The target is a transmembrane protein from Pseudomonas, or possibly a single domain of it. Its binding site is a surface of strands and neighbouring loops, where nonpolar side chains lie among charged ones.

Target sequence: MNLSRVVCLLAMLTVTGHVFAQTSSCPKPADIKQYRMDKGGYHYVADGPLDQKWAGENETAKELRMASLEFTAANYKPINDERNSMPAVICDYSGAGDDAVRLVLKPVHQFSHAPNTFWEANYCKANDNLKCMFNHQ

Starting minibinder, 84 residues: NDDPDSFWSYLFSDDYDRAILQAMEAFRLFKEYRESGDEAIREELLAEIREMTEDDLRVLELFAYAEGDLPDEVREEIEEAKAQ

Structure prediction before any mutation:
Amino acid sequence: MNLSRVVCLLAMLTVTGHVFAQTSSCPKPADIKQYRMDKGGYHYVADGPLDQKWAGENETAKELRMASLEFTAANYKPINDERNSMPAVICDYSGAGDDAVRLVLKPVHQFSHAPNTFWEANYCKANDNLKCMFNHQ
Amino acid sequence: NDDPDSFWSYLFSDDYDRAILQAMEAFRLFKEYRESGDEAIREELLAEIREMTEDDLRVLELFAYAEGDLPDEVREEIEEAKAQ
């Protein structure tokens, strides 16, 4: 009996068993955390699917008024040219004054529109993050 | 943010893409160690952290912040690795 052949069969089974579509959305504004960097500035993070994390930055070095943030849009970025080796989703938020943050989740494999959403090609404009849900693996 | 040296530009770089893969693996080990107390998992986690670059460690720290805590042992190892 050859243990190598048994291991190969198990490997094939595990590969096929991990091809499940999941539905995700951009984080709710309330779930975004603001993290102060050691050298100044602020980074932003939220829990994502599959133990992934959303990560982001604002355009200014100042602390955002996080309670004022509202979702505004999502964008899918496929693998493209030499500069983007992973497909990604970008989420945009605006707040009071000029407060704004963008979050990115990567990788996002096998992206497709979820039903009953406002996606048009790779762009989704909505004030409700649940209208920009997407399927992925 | 259009500044090529900004954190946003970094999030679309090959360095970040490598860093998130490293940080996700370490974060998975951290969660397993927290749940099991298994010394072998702890040793694997610390070995992974010691091999991380400064960028990998920043991403790991940011992702661990999302979870709401970062054990002192892990923070100490991250700081020691950054000093190298």

The binder meets this site with an N-terminal loop and helices 1 and 3. Every structure and binding change here is a computational prediction, not an observation. Each mutant is compared with the template, the best design so far.

## Mutant 1

Problem: Would F7L/F27I/E67F hurt the binder's grip on the target?

Solution: Yes, predicted binding weakens greatly, and the template stays. The binder's loop residue F7 rests against target H43, G56 and E57, while F27 (helix 1) touches target K53 and E67 (helix 3) forms a salt bridge with it. The mutant cannot be placed reliably, so its contacts cannot identify a culprit.

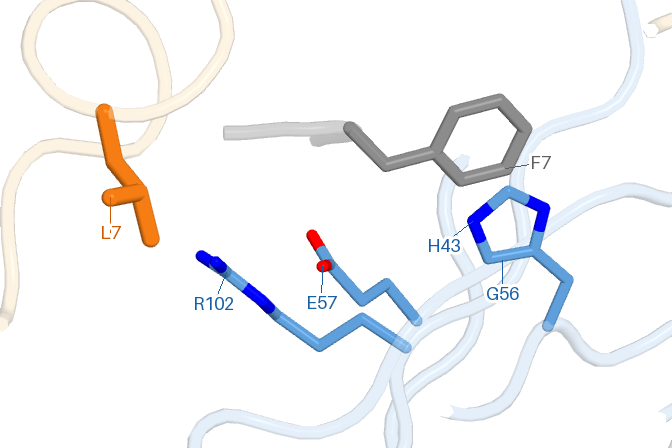
F7L overlaid on the template's pose near target H43, G56, E57 and R102, with the old side chain gray, the new one orange and target residues blue. Each close-up shows one of several predicted models, with close polar atoms joined by dashes; the text follows the consensus of the predictions, so the two can differ.

## Mutant 2

Problem: What happens to binding when the binder carries L11Y?

Solution: Binding is predicted to improve, and this becomes the template. The loop leucine touches target A55, G56 and V104, with a backbone hydrogen bond to K106. Tyrosine keeps these, reaches target E57 and hydrogen-bonds to H43, suggesting that a longer, polar-tipped ring fits better. The pose shifts, moving binder F7 away from target H43.

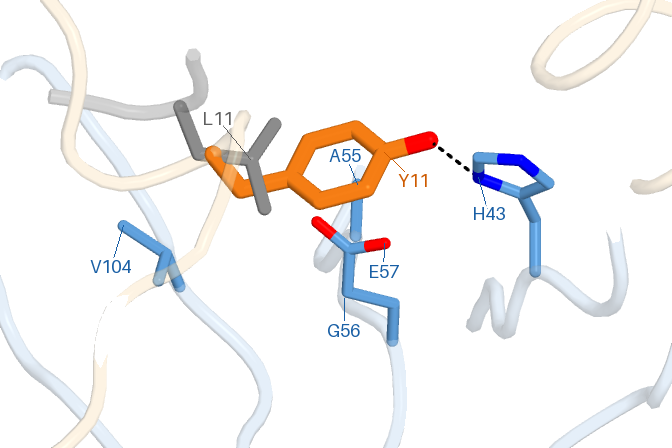
L11Y with target H43, A55, G56, E57 and V104.

## Mutant 3

Problem: Is binding enhanced by D5S/M24R/A66G?

Solution: No, computed binding is diminished, and the mutant is dropped. The binder's loop residue D5 loses its salt bridge to target K77, while R24 (helix 1) gains contact with target Q52. In helix 3, G66 gives up alanine's packing against target V45 and K53 and its backbone hydrogen bond to K33. Any of these mutations could contribute.

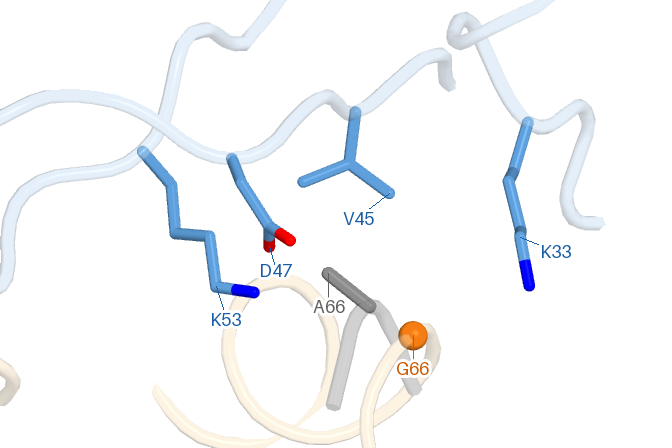
A66G with target K33, V45, D47 and K53.

## Mutant 4

Problem: True or false: Y16E/E67N/E79Q would cost the binder some binding.

Solution: True, the predicted loss is large, so the template stands. Binder Y16 (helix 1) leans on target K106, and binder E67 pairs with target K53. Losing these may outweigh any relief of repulsion between binder E67 and E79 and target D47 and D38, though no dependable pose emerges to check.

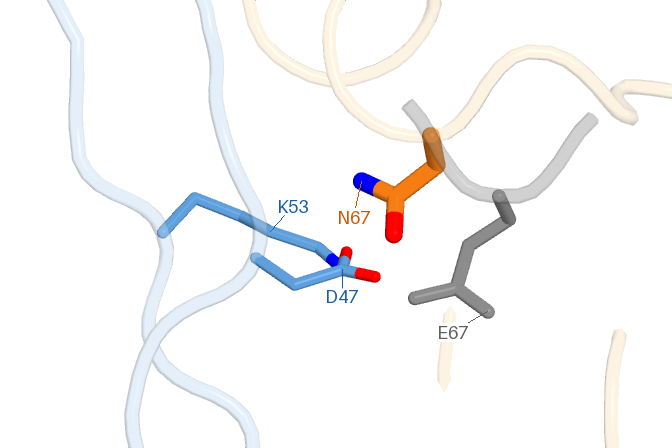
E67N overlaid on the template's pose, with target D47 and K53.

## Mutant 5

Problem: After D5S/M24R/E73D, does the binder bind more or less avidly?

Solution: More avidly, the model suggests, and this is the new template. Binder S5 only grazes target K77, formerly a salt-bridge partner, and positions 24 and 73 make no lasting contact before or after. Binder I20 gains contact with target M86, but the improvement is largely unexplained. Since mutant 3 shares D5S/M24R, suspicion there falls on A66G.

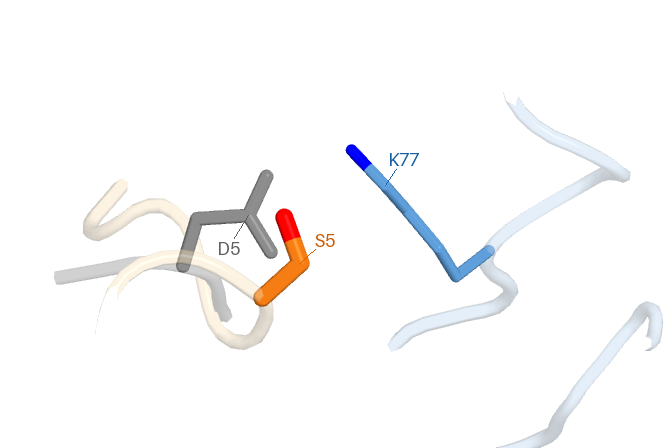
D5S with target K77.

## Mutant 6

Problem: In what direction, if any, would I41V/D55S/A66G move binding?

Solution: Sharply downward in the prediction, so the mutations are discarded. Binder positions 41 (helix 2) and 55 (helix 3) remain off the interface. G66 keeps the backbone hydrogen bond to target K33 but no longer touches V45 or K53, and the pose shifts. That lost packing is plausibly part of the cost.

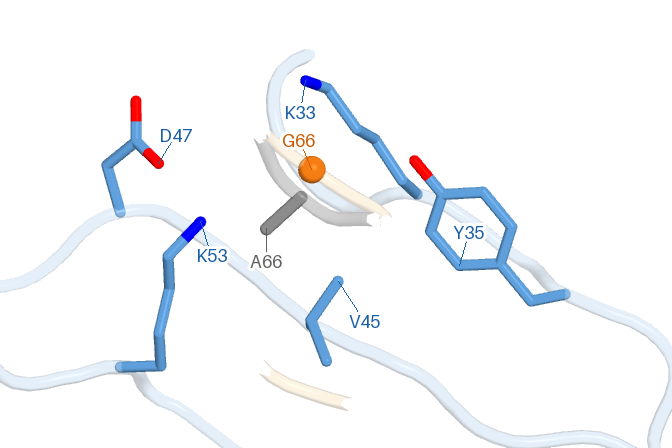
A66G with target K33, Y35, V45, D47 and K53.

## Mutant 7

Problem: Would A66G alone hurt the binder's grip?

Solution: Yes, it is expected to weaken binding, and alanine stays. Glycine only brushes target K33, V45 and K53, which alanine engages steadily. Alanine's methyl group probably fills a small space against the strands, and it may also steady helix 3, since glycine makes helices more flexible.

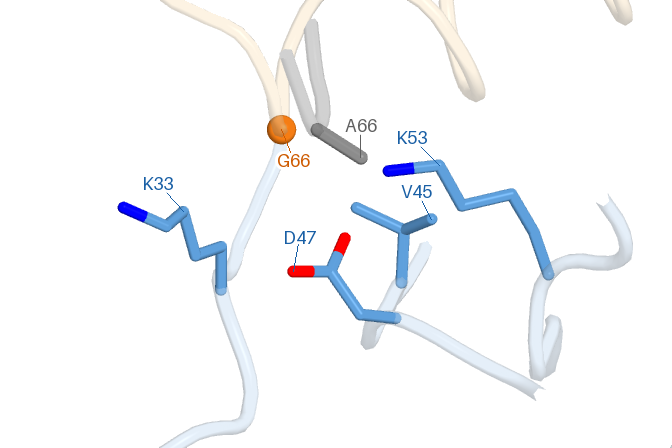
A66G with target K33, V45, D47 and K53.

## Mutant 8

Problem: What happens to binding when the binder carries E80R?

Solution: Predicted binding stays level, and the template is kept. Neither side chain at this helix 4 position holds a target contact, which probably explains why even a charge reversal is tolerated.

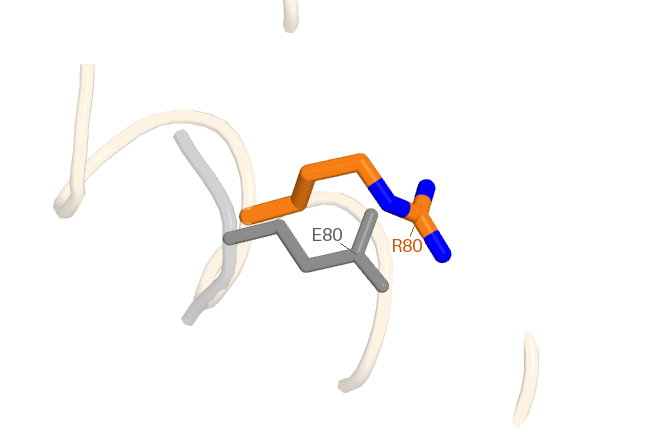
E80R, with no target residue near enough to draw.

## Mutant 9

Problem: Is binding enhanced by D55S?

Solution: No, it is computed to be essentially unaltered, and the mutation is not kept. Neither aspartate nor serine engages the target. The deeper loss in mutant 6 than in mutant 7 may therefore come from I41V or from the mutations acting together.

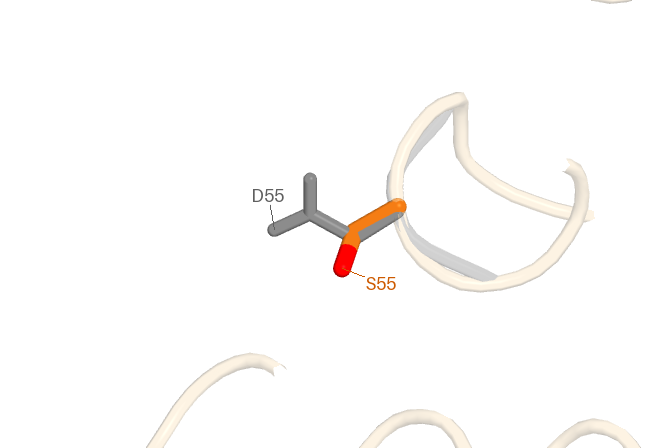
D55S, with no target residue near enough to draw.

## Mutant 10

Problem: True or false: Y11I would cost the binder some binding.

Solution: True, modelled binding falls steeply, and tyrosine stays. Isoleucine still touches target G56, E57 and V104 and keeps the backbone bond to K106, but loses A55 and all contact with H43. A short, branched side chain apparently cannot span this patch.

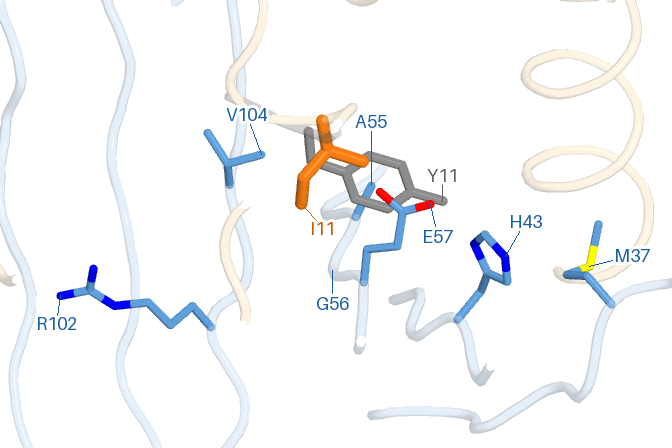
Y11I with target H43, A55, G56, E57 and V104.

## Mutant 11

Problem: After D14M/I20F/F27Y, does the binder bind more or less avidly?

Solution: Far less avidly, by prediction, so the template holds. Along its helix 1, D14 has no steady partner, I20 lies against target M86 and K106, and F27 meets target K53. Bulkier residues might crowd this face, but without a trustworthy pose that remains a guess.

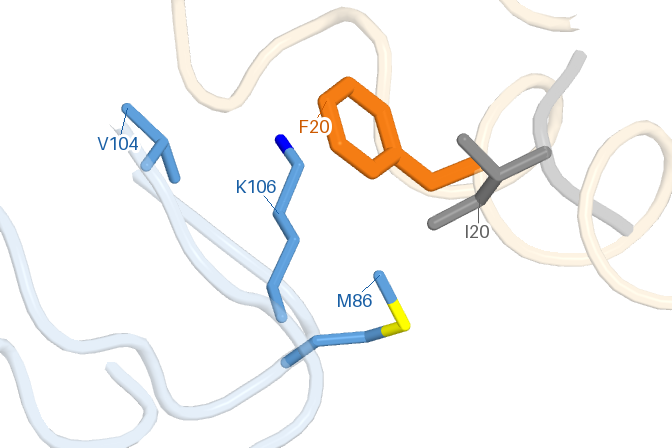
I20F with target M86, V104 and K106.

## Mutant 12

Problem: In what direction, if any, would Y11Q move binding?

Solution: Far downward, the model predicts, and tyrosine is retained. Glutamine preserves most of the contacts, including target A55, and adds a hydrogen bond to the backbone of target E57. Like isoleucine, however, it misses target H43, which suggests that polarity cannot replace the reach of tyrosine's ring and hydroxyl.

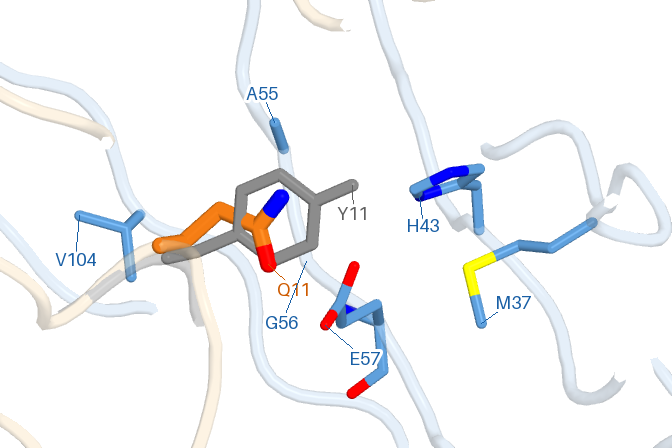
Y11Q with target H43, A55, G56, E57 and V104.

## Mutant 13

Problem: Would I20V hurt the binder's grip?

Solution: Yes, predicted binding weakens, and isoleucine stays. Valine, one carbon smaller, still touches target M86 but no longer reaches K106. Binder D17 also stops packing against that lysine, and binder E61 parts from target Y35. The extra carbon probably helps seat helix 1 against the lysine's nonpolar stem.

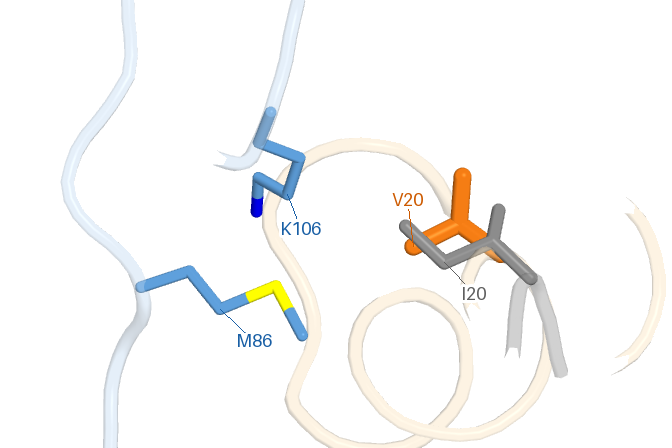
I20V with target M86 and K106.

## Mutant 14

Problem: What happens to binding when the binder carries D2E/Y65F/E79V?

Solution: Binding is expected to stay level, leaving the template in place. Binder position 2 loses its salt bridge to target R102. In helix 3, F65 still lies against target K33 and Y35 but lacks tyrosine's hydrogen bond to the Q34 backbone. E79V removes a like charge near target D38. These effects may be small, or may cancel.

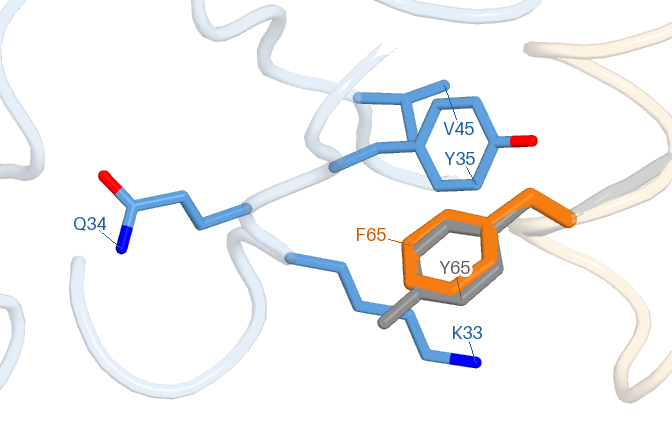
Y65F with target K33, Q34, Y35 and V45.

## Mutant 15

Problem: Is binding enhanced by E61L?

Solution: No, computed binding is greatly diminished, and glutamate stays. From helix 3, E61 touches and hydrogen-bonds to target Y35; leucine does neither. The pose shifts, and binder Y11 loses its packing against target H43. Glutamate may thus help position the whole binder.

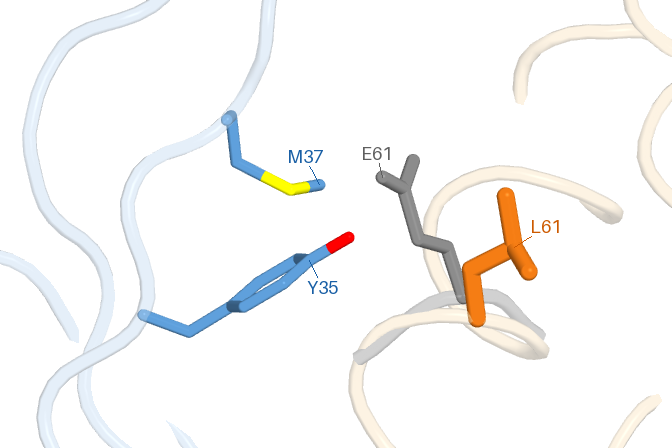
E61L with target Y35 and M37.

## Mutant 16

Problem: True or false: Y10F/D14Q/Y65L would cost the binder some binding.

Solution: False; predicted binding is retained, as is the template. Binder F10 keeps the backbone bond to target E57, Q14 merely skims the target, and L65 trades contacts with target K33 and Q34 for a backbone bond to Y35. Binder E61 loses its hold on target Y35, perhaps offset by new links from binder D17 and R58 to target S85 and D38.

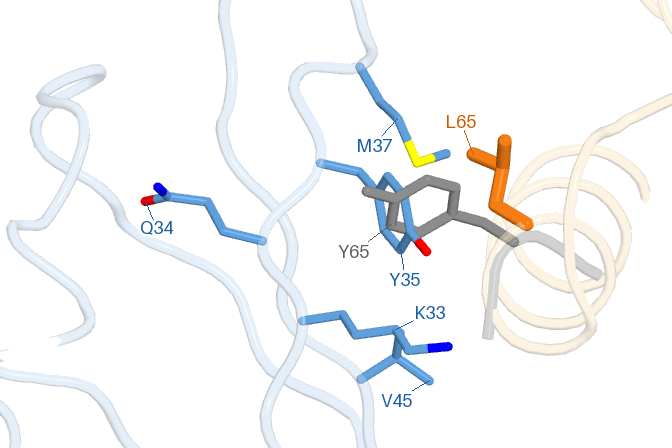
Y65L with target K33, Q34, Y35, M37 and V45.

## Mutant 17

Problem: After P4E, does the binder bind more or less avidly?

Solution: Apparently neither; modelled binding looks unchanged, and the template remains. The loop proline touches target I90, whereas glutamate finds no steady partner, so this contact seems dispensable.

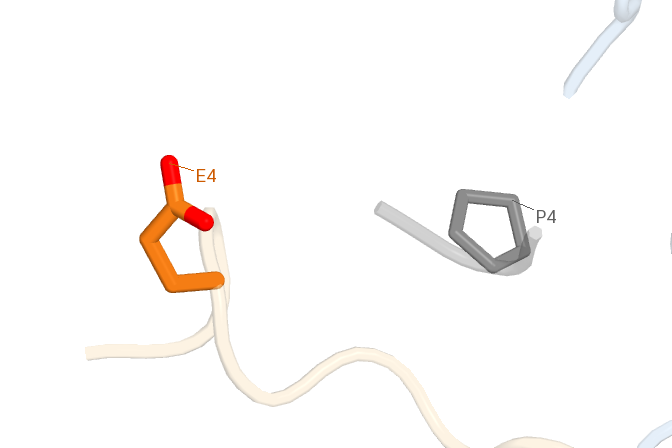
P4E, with the old binder overlaid on the new pose and no target residue near enough to draw.

## Mutant 18

Problem: In what direction, if any, would A66F/E67D/E79V move binding?

Solution: Steeply downward in the prediction, and the mutant is set aside. Binder F66 reaches target Y35 but loses contact with K53 and the backbone bond to K33. Binder D67 keeps the salt bridge to target K53, and E79V again removes a charge near target D38. Crowding by the large ring is plausible, though not isolated here.

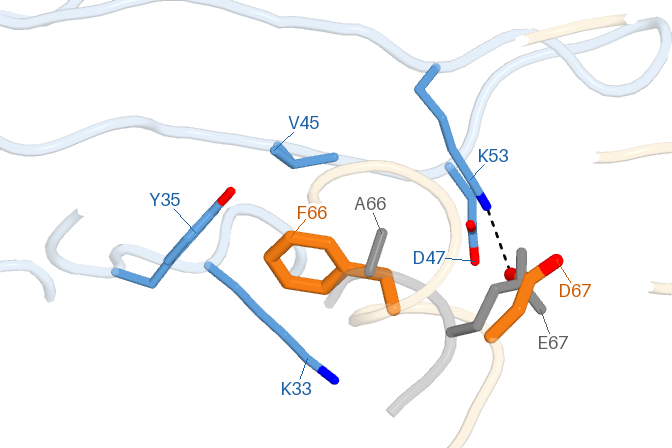
A66F/E67D with target K33, Y35, V45, D47 and K53.

## Mutant 19

Problem: Would Y11F/F63Y/A66G hurt the binder's grip?

Solution: Yes, predicted binding weakens greatly, and the template stays. Binder F11, lacking the hydroxyl, loses target H43, and G66 loses target K33, V45 and K53. In a shifted pose, binder Y63 (helix 3) adds contact with target Q52 and a backbone bond to K53. A66G is unfavorable alone, but the other mutations' shares cannot be separated.

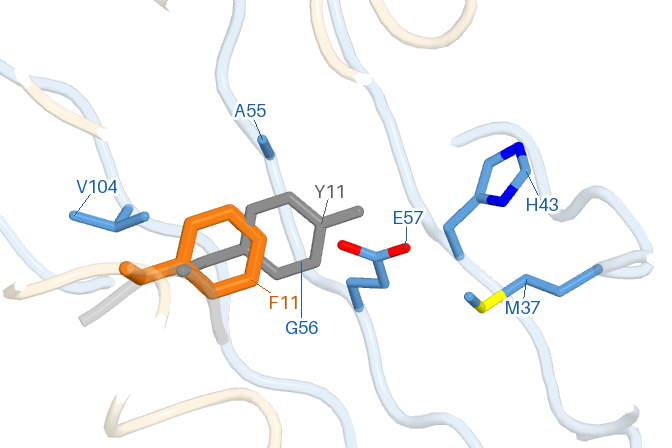
Y11F with target H43, A55, G56, E57 and V104.

## What the target wants

The best design is mutant 5, which carries D5S/L11Y/M24R/E73D relative to the start and is predicted to bind far better.

Final sequence: NDDPSSFWSYYFSDDYDRAILQAREAFRLFKEYRESGDEAIREELLAEIREMTEDDLRVLELFAYAEGDLPDDVREEIEEAKAQ

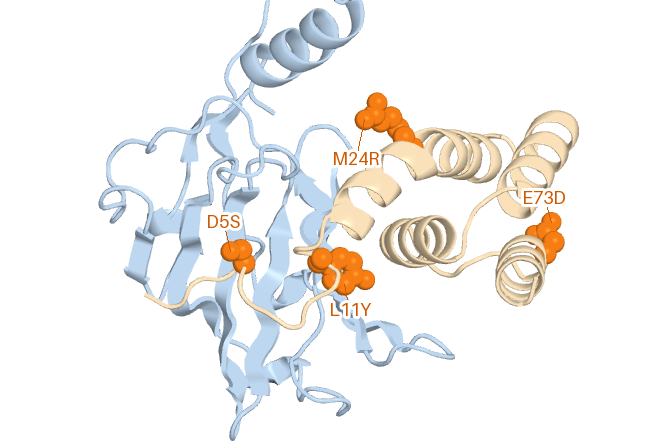
The final complex, with the target pale blue, the binder pale orange and side chains that differ from the start as orange spheres.

The predictions favor tyrosine at binder position 11, where its ring can lie across target A55, G56 and V104 and its hydroxyl can reach H43. They also favor isoleucine at 20 against target M86 and K106, glutamate at 61 beside target Y35, and a compact alanine at 66 against target V45 and K53. Aromatic residues at binder positions 16 and 27 and an acid at 67, which meet target K106 and K53, look worth keeping, although that evidence comes only from combined mutations.

The predictions argue against isoleucine or glutamine at binder position 11, valine at 20, leucine at 61, and glycine or probably a bulky ring at 66. They leave room for change at 4, 55 and 80, and position 65 appears to accept other sizeable hydrophobic side chains that still touch target Y35.